# Substitutions in a nanobody against lumazine synthase

The target is 6,7-dimethyl-8-ribityllumazine synthase from Bacteria candidate phyla.

Target sequence: MKNTQSDIGKSDKVSPNWKIGIVHSSFYKEDVLKMVESAQEFLVESGINPDNISVYAVAGCFEIPLIGSALADKGQANALMGLGIVVQGETQHAQEIAKQSARGMMNIQVKYKIPFANEVLHVDSLEDAQVRLDAKGREAAMAVLSSLLLLEDVGMK

Starting nanobody, numbered sequentially: QVQLQESGGGLEQAGDSLRLSCAASGLTLSDYAVGWFRQAPGKEREFVAYISYDGGKTYYTNSVKGRFTISRDNAKNTVYLQMNSLKPEDTAVYYCARGKNKYIDFNRDEYDYWGQGTQVTVSS

Predicted starting complex, target first:
């Protein structure tokens, strides 16, 4: 029996009908929107129907799991991603914000068995985030699609 | 009144070129992404091309890459779609729409102002 990486990587396996929810923080919104743009671009290039991509702006990173959970519970997303920027030193709780947001997204991913990519960037300066926005947006989208393909391989829908 | 108005549509032969314009009145385009969309008879509206607020980023649906060019003139509050090497499958009503943000959003629900459309018909 032949299982190869070429079978997983073929673009015709991506379903245009997958519903993808992007939930993003409103802190550093102009920078975060660059990640959102890059993630969407990658999804569309990979065959996702743009009408099936939904974008939700939330107040902060703690609200990412809240809205993600609501979408998953209503069956309105086959996959999710959480995008944001947390700069160390601009809030005294930066590490806790990043940690609890990540934990929330992980819990939702496991509970509903849907991908929830986490690109809440925890950085020492805004400049450190700004140089990575395009790559991190694309990485979130790649992670979502790779996980969706693997879920189909194991018999999930 | 707040309005986007498309113009420049018409009947063309395959292989011809056509330039569409999207002019805004009562609102500005200069701080916003703009998209061109099209709807063929019996089909759902699909995106054609997007341009960011400053023109620094553009994106095209695969079927028009290399043939269509989106551009903007913010001083004239206008966005253009240059359509070269037209094909019969490009036949559609073409709409422009302004996004809610500076950067491209691929979800058409994030476009809050739409024009009335201009018909492009390409015969073989």
């Amino acid at each position: 029996m032949k299982n190869t990486q070429s079978d997983i990587g073929k673009s015709d396996k991506v379903s245009p009908n997958w519903k993808i929810g992007i939930v993003h923080s409103s802190f550093y919104k102009e920078d975060v929107l660059k990640m959102v743009e890059s993630a969407q671009e990658f999804l569309v290039e990979s065959g996702i129907n743009p009408d099936n991509i939904s974008v939700y702006a939330v107040a902060g990173c703690f609200e990412i799991p809240l809205i993600g959970s609501a979408l998953a519970d209503k069956g309105q997303a086959n996959a999710l991603m959480g995008l944001g920027i947390v700069v160390q030193g601009e809030t005294q709780h930066a590490q806790e914000i990043a940690k609890q947001s990540a934990r929330g997204m992980m819990n939702i991913q496991v509970k509903y068995k849907i991908p929830f990519a986490n690109e809440v960037l925890h950085v020492d300066s805004l400049e450190d985030a700004q140089v990575r926005l395009d790559a991190k947006g694309r990485e979130a989208a790649m992670a979502v699609l790779s996980s969706l393909l693997l879920l189909e391989d194991v018999g999930m829908k | 009144q707040v309005q986007l108005q498309e113009s420049g549509g018409g009947l063309e032969q395959a292989g011809d070129s056509l330039r569409l314009s999207c002019a805004a009145s009562g609102l500005t385009l200069s701080d916003y992404a703009v998209g061109w969309f099209r709807q063929a008879p019996g089909k759902e509206r699909e995106f054609v091309a997007y341009i960011s607020y400053d023109g620094g980023k553009t994106y095209y649906t695969n079927s028009v890459k290399g043939r269509f060019t989106i551009s903007r003139d913010n001083a004239k509050n206008t966005v253009y779609l240059q359509m070269n090497s037209l094909k019969p499958e490009d036949t559609a009503v073409y709409y422009c729409a302004r996004g809610k943000n500076k950067y491209i959003d691929f979800n058409r629900d994030e476009y809050d102002y739409w024009g009335q459309g201009t018909q492009v018909t390409v015969s073989s």

Every structure and outcome here comes from computation, so "tighter" and "looser" describe predictions rather than measured affinities.

## Y59→F + Y103→I + R108→Y

Would the binder hold the target more firmly with Y59→F + Y103→I + R108→Y?

Prediction: No, less firmly. In the starting design, Y59 in CDR2 lies against target E41, V44 and E45. In CDR3, Y103 covers target E30, L33, K34 and E37, and R108 forms a salt bridge with target D51. The candidate gives up a hydroxyl, a broad ring and a charge pair together, and has no reliable pose, so we cannot say which matters.

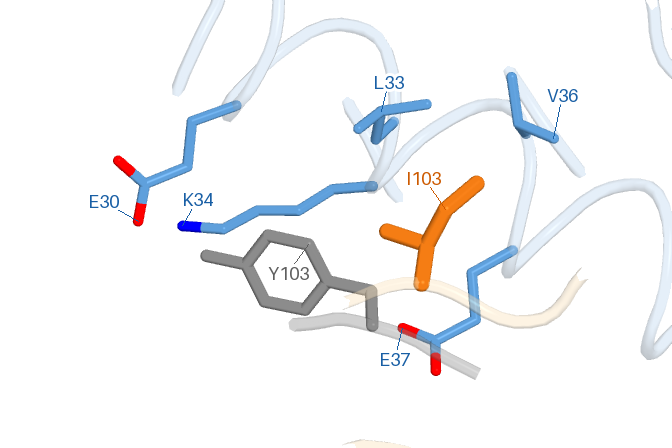
Y103→I beside target E30, L33, K34 and E37, with the old side chain gray, the new one orange and the target's residues blue. The close-ups each come from a single predicted structure, whose polar contacts are dashed; only those that persist from model to model count as bonds in the text.

## N107→I

Tighter or looser binding after N107→I?

Prediction: Looser. The binder's N107, in CDR3, hydrogen-bonds to the backbone of target strand residue I53. Isoleucine's side chain cannot do that, which may be why the model no longer places the binder with confidence.

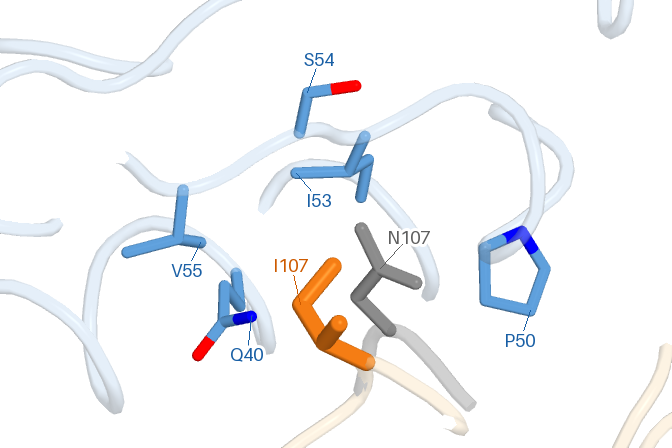
N107→I near target Q40, I53 and V55.

## D31→G

Does D31→G compromise binding relative to the best design so far?

Prediction: Yes, it does. D31, in the binder's CDR1, has no lasting contact with the target, yet the candidate's pose is uncertain. Glycine might loosen the loop, but the contacts offer no explanation.

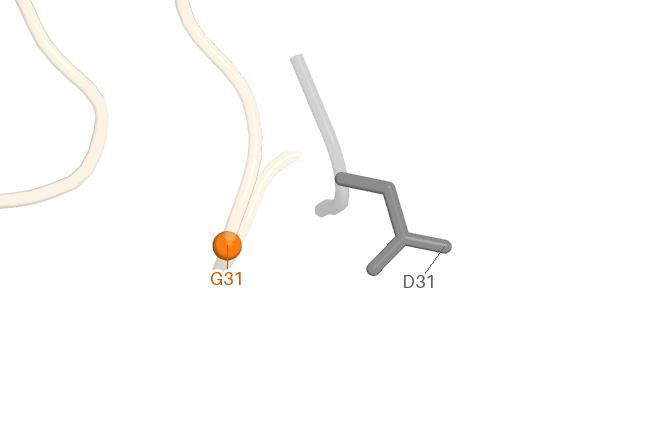
D31→G, with no target residue close enough to draw.

## K57→H + Y59→F + D105→E

How does K57→H + Y59→F + D105→E stack up against the best design so far?

Prediction: Behind it, with no dependable pose. The binder's K57, in CDR2, pairs with target E41, and mostly neutral histidine is a poor stand-in for that charge. Y59 again loses its hydroxyl beside target E41 and E45, while CDR3 position 105, which grazes target Q40 and V55, stays acidic. Any of these could contribute.

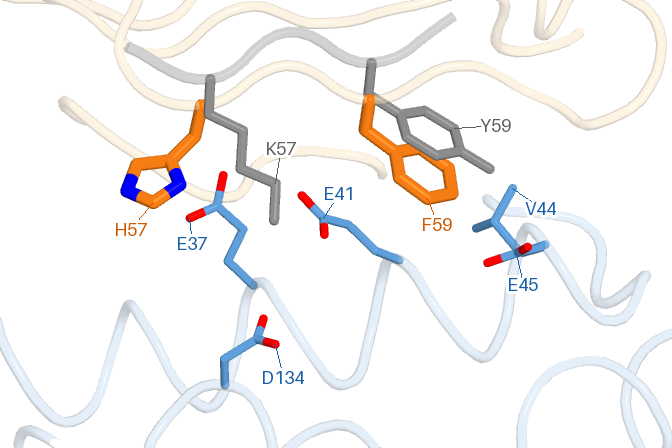
Y59→F and K57→H near target E37, E41, V44 and E45.

## Y103→F + F106→W + N107→D

Is binding lost with Y103→F + F106→W + N107→D?

Prediction: Yes, binding declines, and the pose is in doubt. The binder's F106 rests on target helix residues Q40, E41 and V44, with a backbone hydrogen bond to Q40. Tryptophan needs more room there. Meanwhile, Y103 loses its hydroxyl, and aspartate at 107 cannot donate a side-chain hydrogen bond to target I53. The effects cannot be separated.

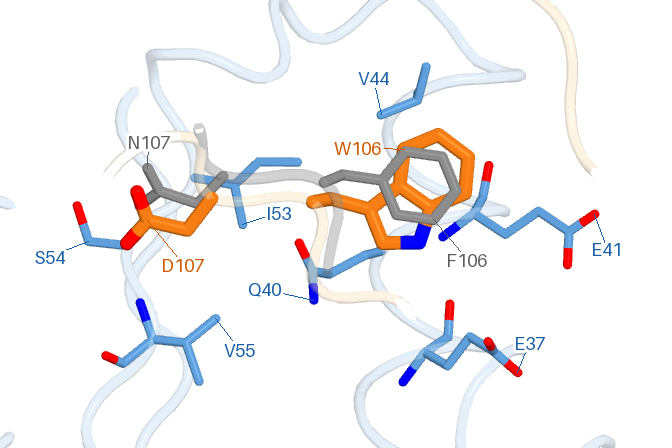
F106→W and N107→D laid onto the earlier design's pose, near target Q40, V44 and I53.

## N107→W

Had the binder carried N107→W, would it grip more firmly?

Prediction: No, less firmly, and without a trustworthy pose. Tryptophan can donate a hydrogen bond, but its large, rigid ring probably cannot reach the backbone of target I53 the way a slim amide does.

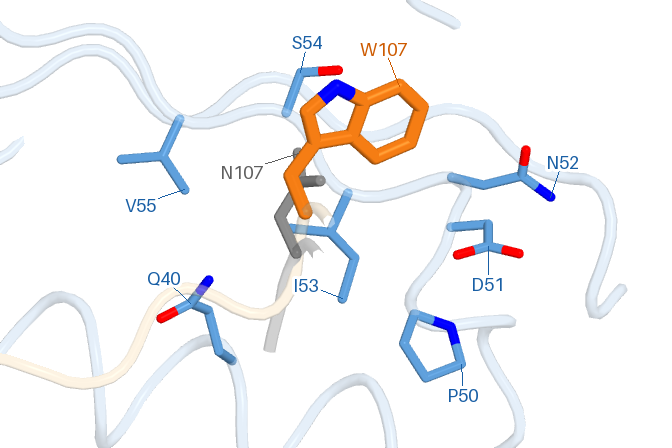
N107→W near target Q40, I53, S54 and V55.

## E110→P

Does E110→P tighten or loosen binding?

Prediction: It loosens it. The binder's E110, in CDR3, makes no persistent target contact, so no lost contact accounts for the uncertain pose. Proline restricts the backbone and may distort the loop.

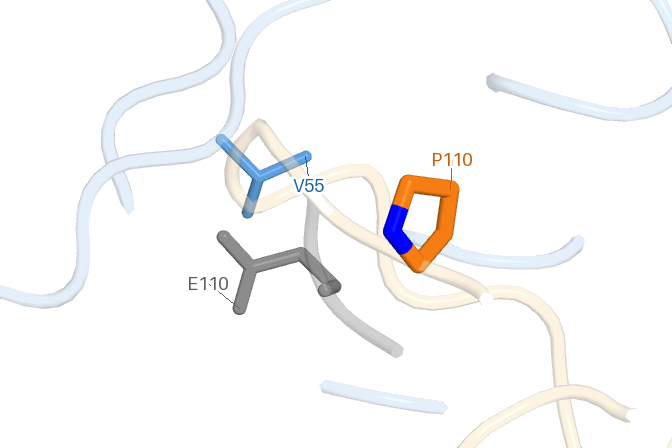
E110→P near target V55.

## F106→I

Is binding compromised by F106→I?

Prediction: Yes, and no convincing pose emerges. Isoleucine keeps this binder position hydrophobic, but it is smaller and branched. It probably cannot cover target Q40, E41 and V44 as the flat ring does.

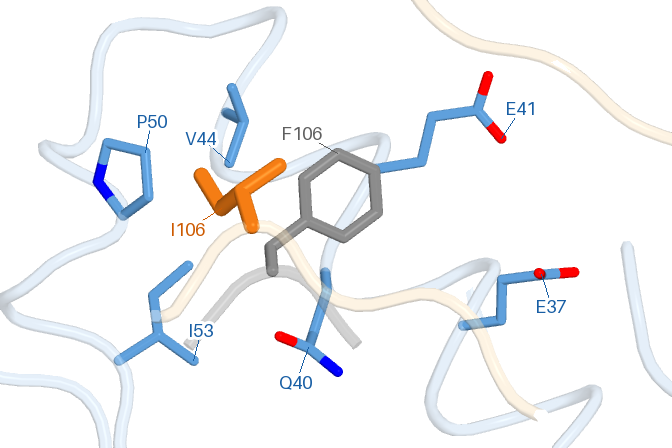
F106→I laid onto the earlier design's pose, near target Q40, E41 and V44.

## F106→D

Where does F106→D stand against the best design so far?

Prediction: Behind it, again with an unresolved pose. Aspartate removes the binder's ring from target V44 and would bring a negative charge toward target E41. Together with the isoleucine result, this suggests that phenylalanine's shape and nonpolar surface both count.

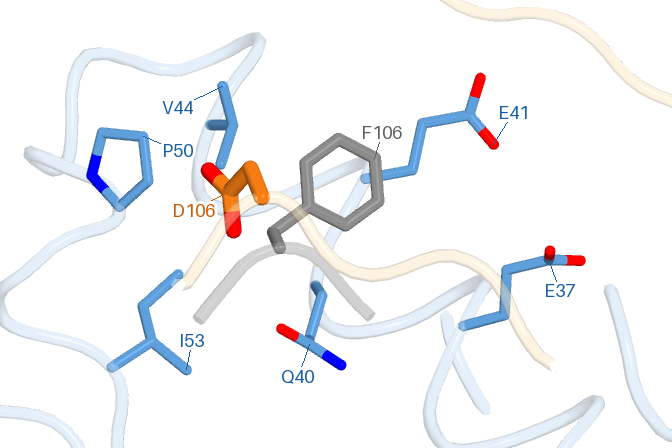
F106→D laid onto the earlier design's pose, near target Q40, E41 and V44.

## K57→G + I104→L + N107→T

Do we lose binding with K57→G + I104→L + N107→T?

Prediction: Yes, it weakens, and the binder's placement is unreliable. Glycine removes the salt bridge to target E41, and threonine may be too short to reach target I53. Leucine reshapes CDR3 position 104, where isoleucine touches target E37 and binds it through the backbone. No single cause is isolated.

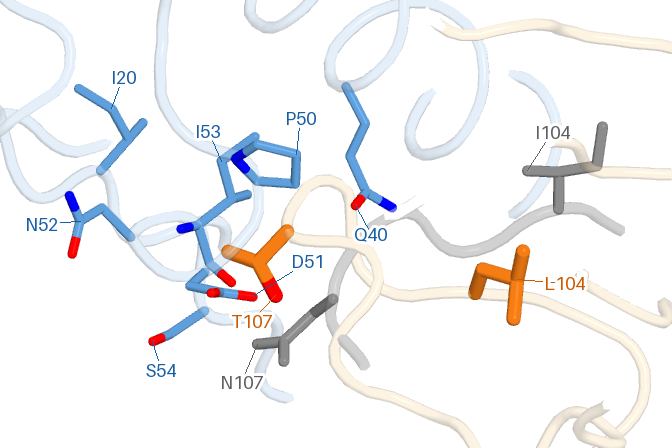
I104→L and N107→T laid onto the earlier design's pose, with target Q40, P50 and I53.

## N101→F

Would N101→F give the binder a firmer hold?

Prediction: No, a weaker one. N101, in the binder's CDR3, sits against target L33. Phenylalanine looks like a natural partner for leucine, yet the model finds no secure pose. The contacts do not explain why.

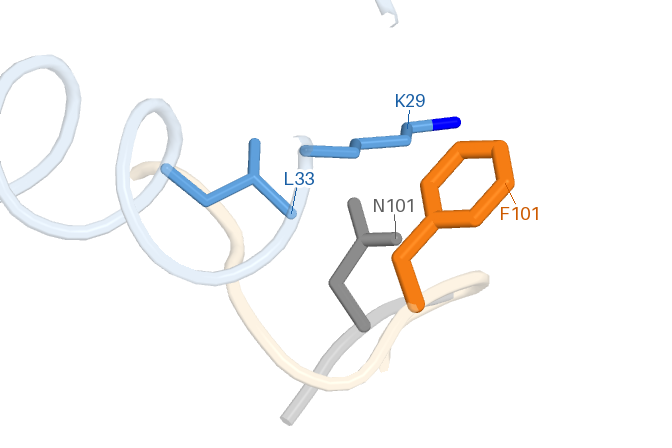
N101→F laid onto the earlier design's pose, near target K29 and L33.

## D105→M

Tighter or looser after D105→M?

Prediction: Much tighter, and this becomes the best design so far. The binder's aspartate only brushes target Q40 and V55, and methionine only brushes those and L33. The larger change is a shift of the whole pose.

In the binder's framework, F47 gains a backbone hydrogen bond to target D51, and T61 gains a hydrogen bond to target N49. Binder Y59 leaves target E45, binder N101 leaves target L33, and binder E46 replaces E44 as the like charge near target D51. Plausibly, exchanging an acid for a flexible, nonpolar side chain lets CDR3 settle better against this acidic surface.

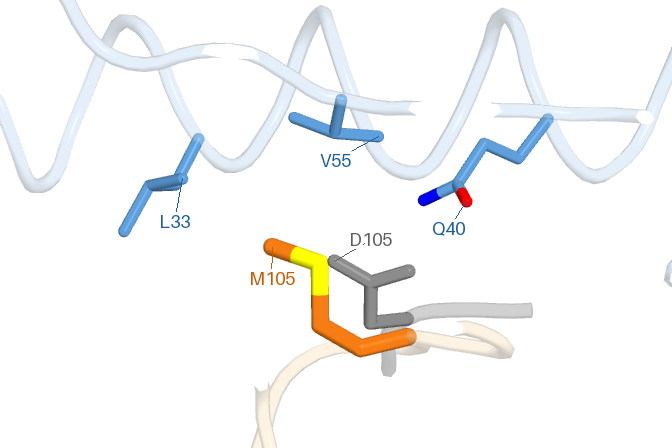
D105→M near target L33, Q40 and V55.

## G56→S

Does G56→S compromise binding relative to the best design so far?

Prediction: No, it roughly matches it. Neither glycine nor serine at this CDR2 position keeps a contact with the target, which fits the neutral result. The design carrying only D105→M stays.

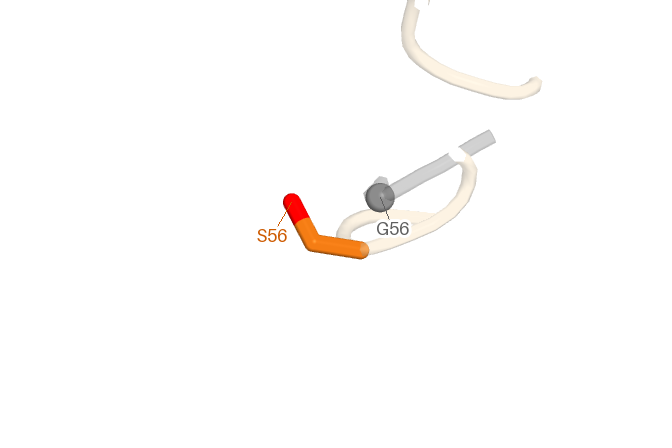
G56→S, with no target residue within drawing range.

## K57→Y

How does K57→Y compare with the best design so far?

Prediction: Far behind it, with no credible pose. Tyrosine cannot replace the binder lysine's salt bridge to target E41. This substitution stands alone, and both earlier candidates lacking K57 also fall behind, so a positive charge here appears important.

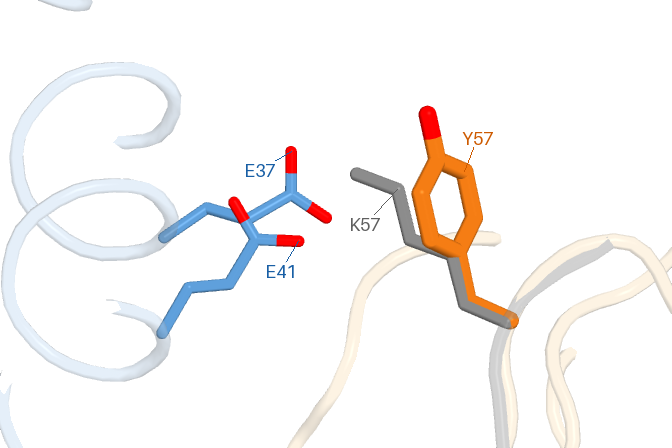
K57→Y laid onto the earlier design's pose, near target E37 and E41.

## N101→Y + I104→T + N107→Q

Is binding lost with N101→Y + I104→T + N107→Q?

Prediction: No, it is gained, and all three are carried forward with M105. Binder Y101 restores contact with target L33. Where binder N107 now merely skims target V55, glutamine lies against it and hydrogen-bonds to target Q40 and the I53 backbone. The longer amide seems able to bridge helix and strand.

There are costs. Binder I104 touches target E37 and E41 and makes backbone hydrogen bonds to E37 and Q40, whereas T104 holds no steady contact here. Binder F47 also loses its bond to target D51. The credit belongs to the set, especially as a ring at 101 fares worse in the starting design.

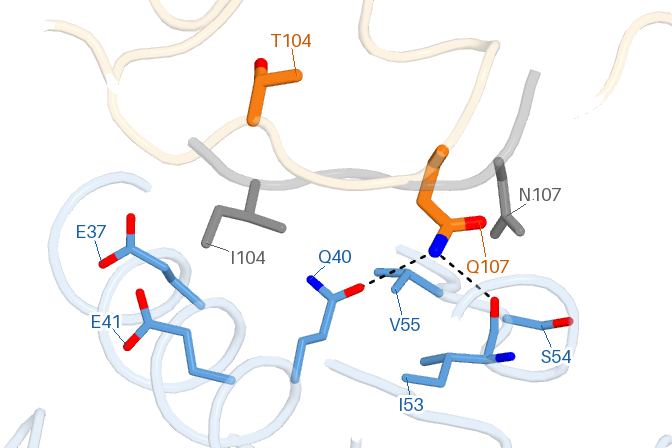
N107→Q and I104→T near target E37, Q40, I53 and V55.

## Y103→L

With Y103→L, would the binder hold on more firmly?

Prediction: No, less firmly, so tyrosine stays. Leucine keeps the contacts with target L33 and K34 but loses E37. At target D51, the binder regains the F47 hydrogen bond and loses one from T61. Tyrosine's longer reach along the helix probably matters.

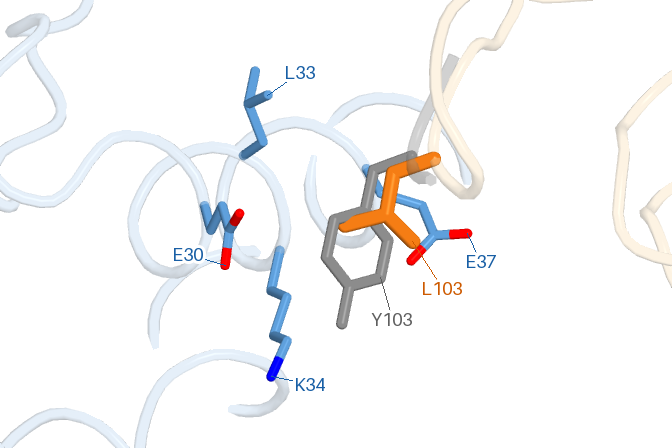
Y103→L beside target E30, L33, K34 and E37.

## E110→K

Does binding come out tighter or looser with E110→K?

Prediction: Tighter, and the substitution is kept. The binder's glutamate scarcely meets target V55, while lysine rests on it and hydrogen-bonds to its backbone. Lysine can donate to a backbone carbonyl, as glutamate cannot, and its charge may suit the acidic surface.

Elsewhere in the binder, F47 recovers its bond to target D51, K57 adds a salt bridge to target E37, and Y103 bonds to the target E30 backbone. M105 gives up the contacts it has by now made with target E37, Q40 and E41.

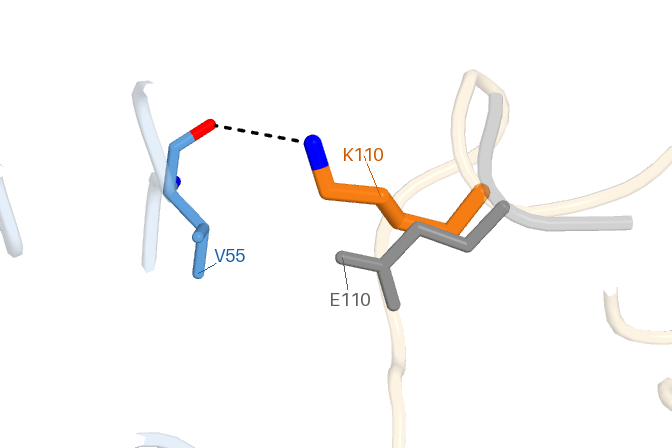
E110→K beside target V55.

## The resulting design

The best design overall carries N101→Y + I104→T + D105→M + N107→Q + E110→K. It is predicted to bind far better than the start, with a confidently modelled interface.

Final sequence: QVQLQESGGGLEQAGDSLRLSCAASGLTLSDYAVGWFRQAPGKEREFVAYISYDGGKTYYTNSVKGRFTISRDNAKNTVYLQMNSLKPEDTAVYYCARGKYKYTMFQRDKYDYWGQGTQVTVSS

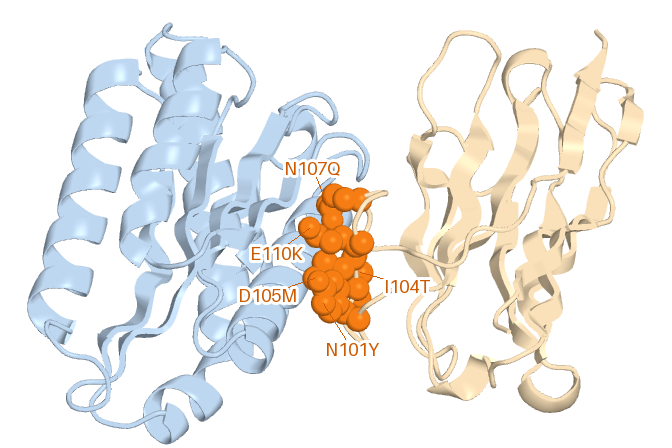
The final complex, with the target pale blue, the binder pale orange and the side chains that differ from the start as orange spheres.

## What does this target want?

Along the target's helical surface, the predictions favor a positive charge at binder position 57, pairing with target E37 and E41. They favor tyrosine at 103, spanning target L33, K34 and E37, and phenylalanine at 106, finally seated on target Q40, V44, P50 and I53. Position 105 does better with nonpolar methionine, which ends up against target V36.

Along the target's strand, they favor long hydrogen-bond donors: binder Q107 for the I53 backbone and K110 for the V55 backbone.

Other contacts in the final model lack individual tests. Binder Y101 touches target L33, T104 now hydrogen-bonds to target E37, Q40 and E41, and Y59 bonds to target E45. Framework residues F47, T61 and N62 hold the target's N49–D51 loop.

The predictions discourage removing the charge at binder position 57, replacing the rings at 103 or 106 with smaller side chains, and putting isoleucine or tryptophan at 107. Glycine at 31 and proline at 110 also fare poorly in the starting design, so even a residue with no steady target contact may not be free to change.